The target is a zinc uptake regulation protein from Chitinibacteraceae, one of a family of bacterial repressors that sense zinc. The binder is a nanobody, and its site is a mostly helical surface with a few strand and loop residues.

Target sequence: MNTEQFLDYAAERCREHGTRLTPIRRQVLQRVADQPGYCKAYDLLEQLRPEIASLTPPTIYRALEFLETEGLVHRLDVVNGYVACQQHDHGAQTLFLICPCCGKVAEARSEDSGYFFRKLLADNGFGEAPPHLEVKALCGACQKQGGSCAAEHSHMHPHHS

Starting nanobody: QVQLVESGGGLVQPRGSLRLSCAASGFTSNYYILSWYRQAPGKEREMVSTIFFGEGRLNYSDSVKGRFTISRDNAKNTVYLHMNSLKPEDTAVYYCNAYNRGSDPWGQGTQVTVSS

Predicted structure:
């Protein structure tokens, strides 16, 4: 699904839920969906300020919260960033694999891990699994370097995947 | 319920300096941002500076960039606005505002007056 098709899907999803993908919400979603990797709220503000008069940081966060509630974006707590969610597989659990050394992020989906985590939660008296899991693990390149990373070097910049 | 209290305002000469404080009663790291706004008499409230807590990023309006600095003391639950090279145009009531989902508290403001 290309970004324009995803935006049309998102507008219809909002209508079905009795909400509206306003122009600001659509512009934020477009930027998140077009980014390689994830976006931060600060970067969205910087990108959209030339296009939206009197844009403030709370406006960006309100749009992101709306999109998150609609299931169109996910917040990644480990990196304080957001990614677009274009697909939901039946029974699949979304795992975000985050390299703590270089900041690389990979998305993985698995029905087997979905069943596993739902069972673990139930067996320990916990409720439904969260919409996604975040897993910190060294990527292959950083493992070859022994997990040593210079602050000025990254395996992948969050906005250049 | 979070309450924000501004302090540090006062009368200052042009090119002088002031430090404003925004102390949070019950403020937590759960908030996404804290912003300073100002409102001069007869004008609309305008954003001055914002700190993005989780991202560690700072934002400034063009009118104050290079003269004002925003910073945080986590141990004191306090955010500061360091104002340098003050101009008469900076005369206003300064407000702090924080944002998190479902909560956007405002302080009552502190007066800054820059006079010759």
């Amino acid at each position: 699904m290309n970004t324009e098709q995803f935006l049309d899907y998102a507008a219809e999803r909002c209508r079905e839920h009795g909400t509206r993908l306003t122009p600001i919400r659509r512009q934020v979603l477009q930027r998140v969906a077009d980014q390689p990797g994830y976006c931060k709220a600060y970067d969205l503000l910087e990108q959209l300020r030339p296009e939206i008069a009197s844009l403030t940081p709370p406006t960006i966060y309100r749009a992101l919260e709306f999109l998150e509630t609609e299931g169109l974006v996910h917040r990644l707590d480990v990196v304080n960033g957001y990614v677009a969610c274009q697909q939901h597989d039946h029974g699949a659990q979304t795992l975000f694999l985050i390299c703590p050394c270089c900041g690389k992020v990979a998305e993985a989906r698995s029905e087997d891990s979905g069943y596993f985590f739902r069972k673990l939660l139930a067996d320990n008296g916990f409720g439904e699994a969260p919409p996604h899991l975040e897993v910190k693990a060294l990527c292959g390149a950083c493992q070859k370097q022994g997990g040593s990373c210079a602050a000025e070097h990254s395996h992948m910049h969050p906005h250049h995947s | 319920q979070v309450q924000l209290v501004e302090s540090g305002g006062g009368l200052v000469q042009p090119r002088g300096s002031l430090r404003l404080s925004c102390a949070a009663s019950g403020f937590t790291s759960n908030y996404y941002i804290l912003s300073w706004y100002r409102q001069a008499p007869g004008k609309e409230r305008e954003m001055v500076s914002t700190i993005f807590f989780g991202e560690g990023r700072l934002n400034y309006s063009d009118s104050v960039k290079g003269r004002f600095t925003i910073s945080r003391d986590n141990a004191k639950n306090t955010v500061y606005l360091h104002m340098n090279s003050l101009k008469p145009e900076d005369t206003a009531v300064y407000y702090c505002n924080a944002y998190n989902r479902g909560s956007d508290p405002w302080g009552q403001g502190t007066q800054v007056t820059v006079s010759s």

Numbering runs sequentially along each chain and follows no antibody scheme. At the site, target Y42, L45, P57, P58 and Y61 offer aromatic and nonpolar surface, among charged neighbors such as K40, E46, R49, R62, E65 and E68. Every structure and every effect on binding described here is computed, not measured.

The first step applies F52→L + R101→L to the starting nanobody, and computed binding goes down sharply. Binder F52, in CDR2, rests against target Y42, L45, P57 and Y61, while R101, in CDR3, lies along target E65 and forms a salt bridge with E68. The variant cannot be placed reliably on the target. Leucine supplies neither a broad ring nor a positive charge, so either substitution could be responsible. The starting design remains the running best.

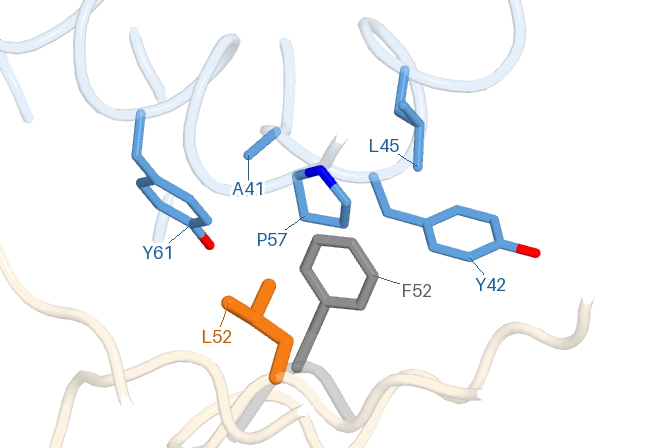
F52→L laid onto the earlier pose, with the old side chain gray, the new one orange, and target Y42, L45, P57 and Y61 blue. Dashes in these pictures mark polar contacts in a single prediction; the text counts only contacts that most of the models share.

Next comes G56→N + D104→E, a predicted gain. Binder position 56, in CDR2, has no stable contact with the target before or after. In CDR3, E104 keeps the salt bridge that D104 makes with target R62. The longer glutamate may reach the arginine more comfortably, or asparagine may restrain a loop that glycine leaves flexible. Both substitutions are carried forward.

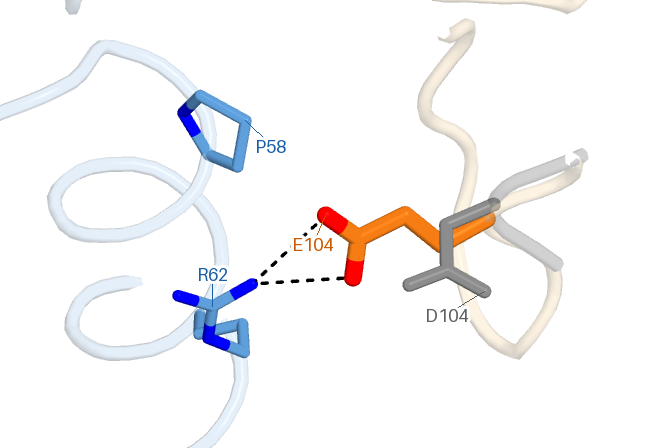
D104→E beside target P58 and R62.

With E55→R + E104→D, the nanobody is predicted to bind far worse. In the running best, E55 of CDR2 lies against target K40 and hydrogen bonds to target Y61; the variant has no dependable pose. D104 merely restores a residue that can pair with target R62, so suspicion falls mainly on R55, which would bring a positive charge near the lysine.

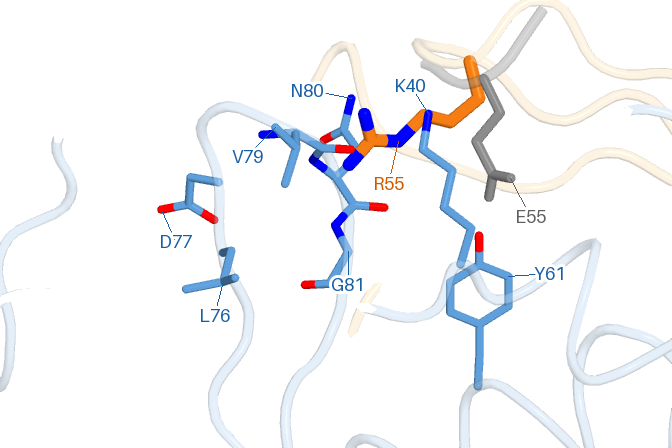
E55→R laid onto the earlier pose, near target K40, Y61 and N80.

The pair E55→Y + R101→Y gives a large predicted loss. It removes the binder's acid beside target K40 and its base beside target E65 and E68, and no clear binding arrangement emerges. Tyrosine can pack and hydrogen bond, but the result suggests that it cannot replace a complementary charge in at least one of these places.

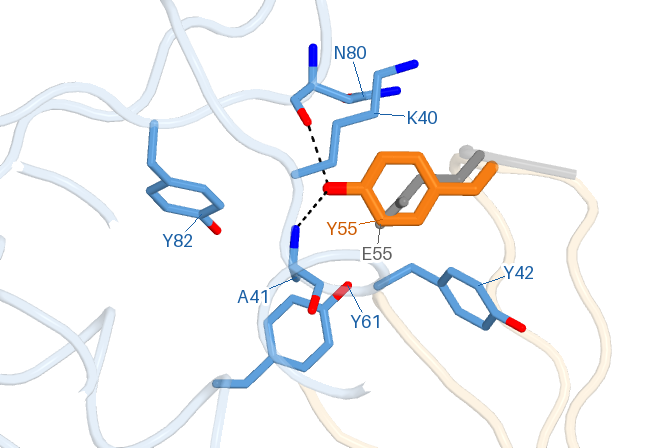
E55→Y among target K40, A41, Y42, Y61 and N80.

The step I33→R + R57→Y + Y99→H is computed to be strongly unfavorable. Beforehand, binder I33 in CDR1 covers target P57, P58 and Y61, and R57 in CDR2 leans on target Y42. Binder Y99, in CDR3, fits against target P58, Y61, R62 and E65, hydrogen bonding to the last. The variant's placement is too uncertain to read contacts from. Burying a charge against the prolines and shrinking the ring at 99 are both plausible costs.

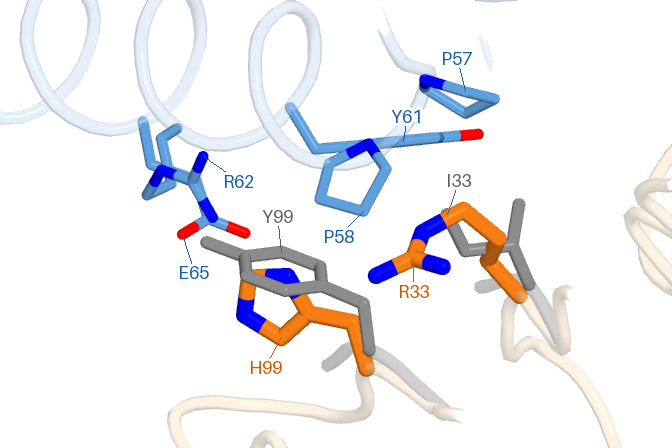
Y99→H and I33→R laid onto the earlier pose, with target P57, P58, Y61, R62 and E65.

R57→K is tried alone, and computed binding goes up. Lysine rests on target Y42 as arginine does, with the same charge. The contacts do not explain the difference, although the slimmer side chain may be easier to accommodate. K57 joins the running best.

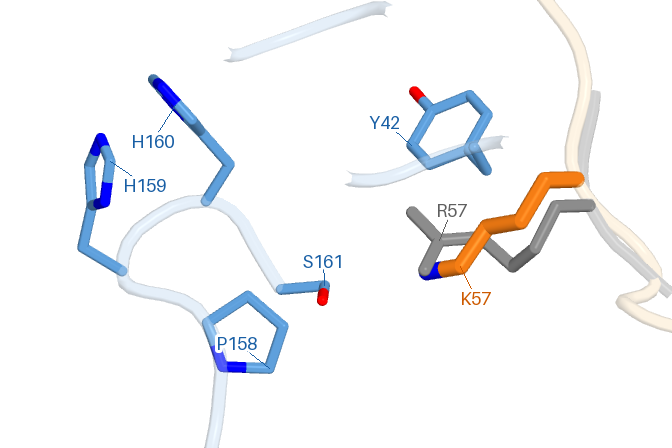
R57→K with target Y42 and the target's terminal residues P158 to S161.

N59→Q, in CDR2, leaves predicted binding about the same. Binder N59 hydrogen bonds to target E46 and R49, whereas the longer glutamine only grazes these two, L45 and P57. Those hydrogen bonds therefore seem to contribute little. The running best keeps N59.

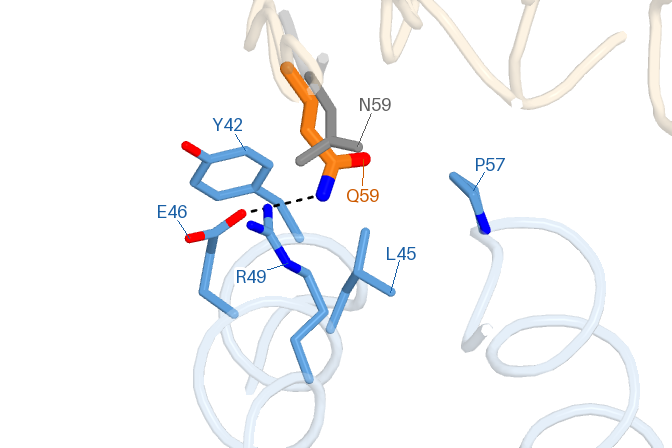
N59→Q near target L45, E46, R49 and P57.

F53→V, also in CDR2, is computed to be roughly neutral. Neither side chain holds a contact with the target. Elsewhere, binder Y31 settles against target Y61, R75 and N80, while binder Y32, N59 and R101 lose contacts with target Y61, E46 and E65, respectively. These changes may offset one another, and the substitution is not adopted at this step.

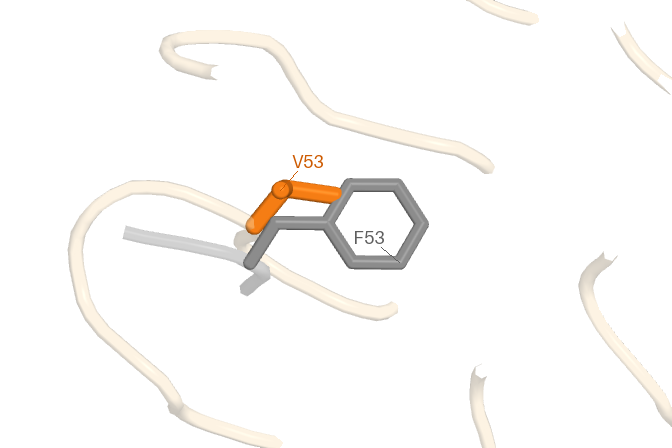
F53→V, with no target residue near enough to be drawn.

The variant Y32→W + R101→G is expected to be a much weaker binder. In CDR1, tryptophan keeps the contact of Y32 with target Y61 and also reaches target R75. Glycine at 101, however, gives up the salt bridge to target E68 and hardly meets E65. Binder M47 and F52 gain some packing, but E55 loses its hydrogen bond to the backbone of target Y42, and N59 its bond to target E46. Removing the arginine is the likelier cause, though the tryptophan cannot be cleared.

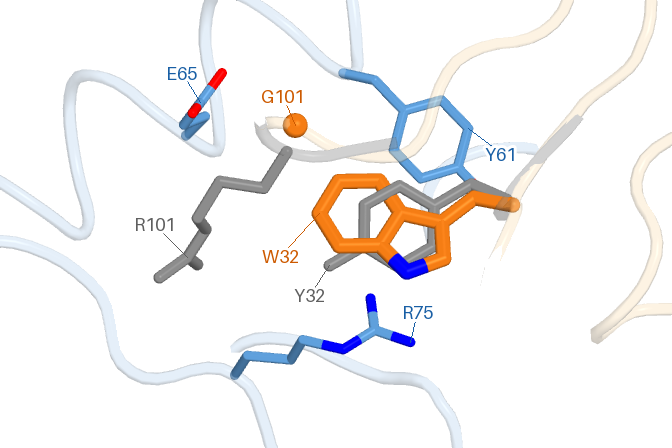
Y32→W + R101→G with target Y61, E65 and R75, the old binder laid onto the new pose.

For E55→G + Y99→N, computed binding goes down steeply. In the running best, E55 touches target K40 and Y42 and hydrogen bonds to the Y42 backbone and to Y61. Binder Y99 spans target P58, Y61 and R62 and bonds to E65. The variant finds no trustworthy pose, perhaps because glycine has no side chain to offer and asparagine lacks the tyrosine's reach.

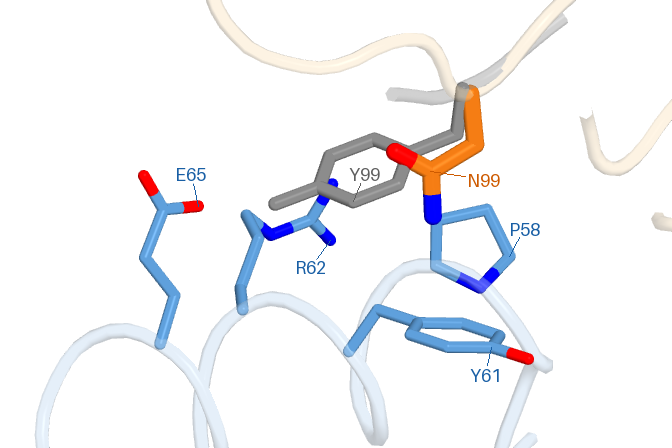
Y99→N laid onto the earlier pose, facing target P58, Y61, R62 and E65.

N59→R + Y99→F is predicted to bind worse. Binder R59 trades the asparagine's hydrogen bonds for a salt bridge with target E46 and packing against L45 and R49, but that puts two arginines close together. Binder F99 still meets target Y61 and R62, yet loses the P58 contact and, lacking a hydroxyl, the hydrogen bond to E65. Repulsion, the missing hydroxyl or both may outweigh the new salt bridge.

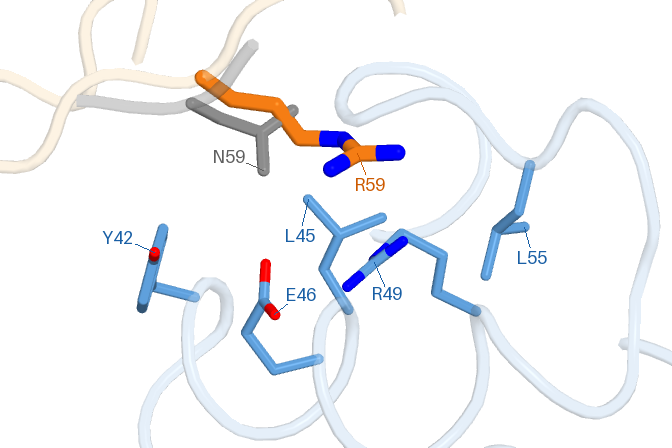
N59→R beside target L45, E46 and R49.

L58→F + Y99→D brings a large predicted loss. Binder position 58, in CDR2, only brushes target Y42 with either side chain. Binder D99 touches target Y61 and forms a salt bridge with R62, but sits near the like charge of E65. The pose shifts: despite some new packing elsewhere, binder F52 and E55 both lose their hold on target Y61. Aspartate thus appears a poor exchange for the ring, and a new charge has to be judged against all its neighbors.

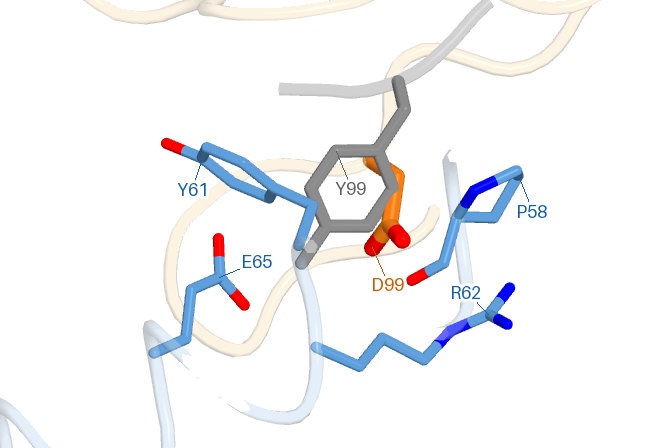
Y99→D with target P58, Y61, R62 and E65.

The combination F52→L + E55→W is computed to be highly unfavorable. It replaces both the ring that covers the target's nonpolar patch and the carboxylate that bonds to target Y42 and Y61, and the variant has no well-defined placement. Tryptophan is bulky and cannot accept hydrogen bonds as glutamate does, but its effect cannot be separated from the leucine's.

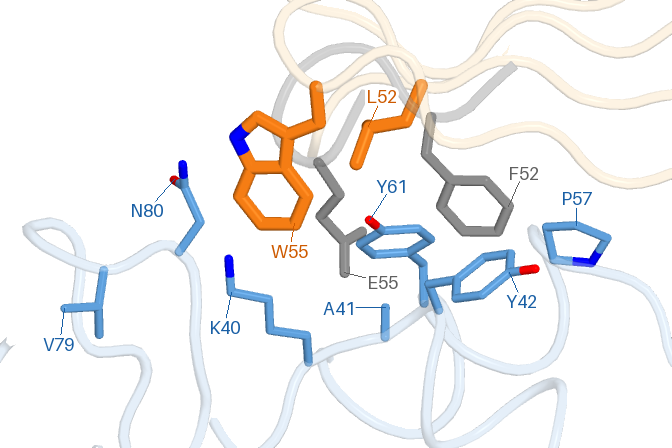
F52→L + E55→W laid onto the earlier pose, among target K40, Y42, P57 and Y61.

With T28→I + G102→D, the design is expected to be a stronger binder. Position 28, in CDR1, makes no lasting target contact in either form. In CDR3, G102 skims target E65, while D102 has no consistent partner on the target. Direct contacts do not account for the gain, which might come from loop shape. Both substitutions enter the running best.

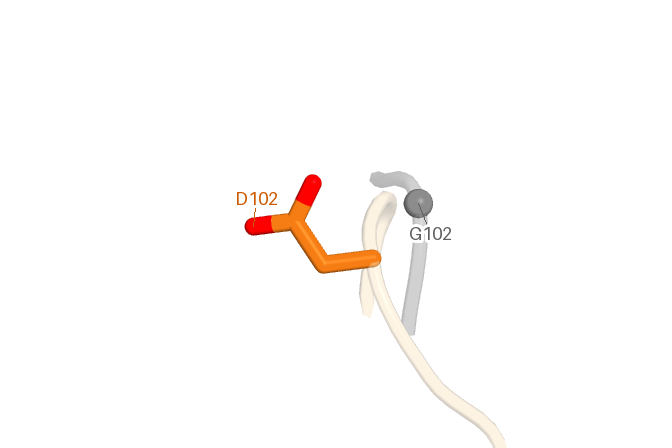
G102→D, with no target residue within drawing range.

The step I33→L + F53→V + N100→M is computed to be favorable. Binder L33 covers target P57, P58 and Y61 as isoleucine does, V53 has no steady contact, and position 100 in CDR3 stays at the fringe of target E65. New hydrogen bonds appear elsewhere, from the backbone of binder G54 to target N80 and from binder R101 to target T69, suggesting a small adjustment of the loops. F53→V alone was neutral earlier, which points toward the other two or the combination. All three are carried forward.

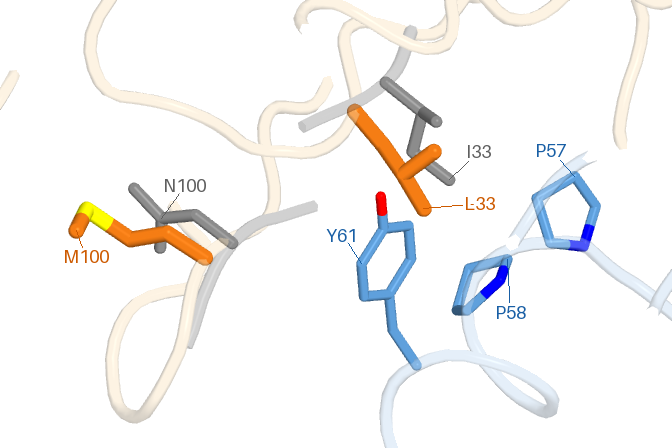
I33→L and N100→M, shown with target P57, P58 and Y61.

F52→L + Y99→W is predicted to bind much worse. Binder L52 still reaches target Y42, P57 and Y61, but no longer A41 or L45. Binder W99 stays against target Y61 and E65 while losing the R62 contact and the E65 hydrogen bond. Binder M47 and N59 pick up packing, and R101 lets go of target T69. A reasonable reading is that leucine underfills its patch and tryptophan cannot reproduce the tyrosine's geometry, though their shares are unknown.

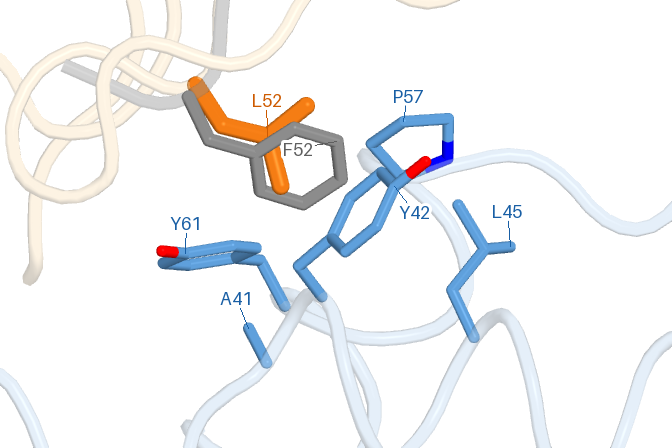
F52→L against target A41, Y42, L45, P57 and Y61.

The overall best design carries T28→I + I33→L + F53→V + G56→N + R57→K + N100→M + G102→D + D104→E. It is predicted to bind far better than the start, with a confidently modelled interface.

Final nanobody: QVQLVESGGGLVQPRGSLRLSCAASGFISNYYLLSWYRQAPGKEREMVSTIFVGENKLNYSDSVKGRFTISRDNAKNTVYLHMNSLKPEDTAVYYCNAYMRDSEPWGQGTQVTVSS

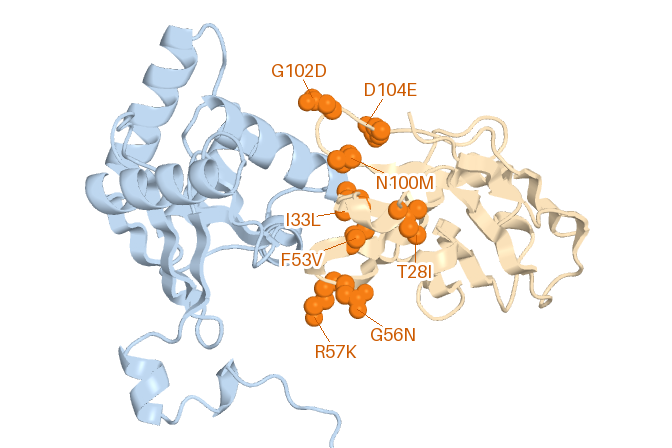
The final complex, with the target pale blue, the binder pale orange, and side chains that differ from the start as orange spheres.

For this target, the predictions favor a binder that surrounds target Y61 and the nearby prolines with aromatic and aliphatic side chains: Y32, leucine or isoleucine at 33, F52, and Y99, whose hydroxyl can reach target E65. Around that core they favor matched charges. Binder E55 sits by target K40 and bonds to the backbone of A41 and Y42, binder R101 pairs with target E68, and an acid at 104 pairs with target R62. Against target Y42, lysine is preferred to arginine at binder position 57.

The predicted gains come with conservative substitutions at the interface and changes at positions that have little target contact. Every step that replaces binder F52, E55, Y99 or R101 is a predicted loss, although none of these is tested alone. The predictions therefore argue against shrinking the central rings, removing the matched charges, or adding a salt bridge that also places like charges side by side.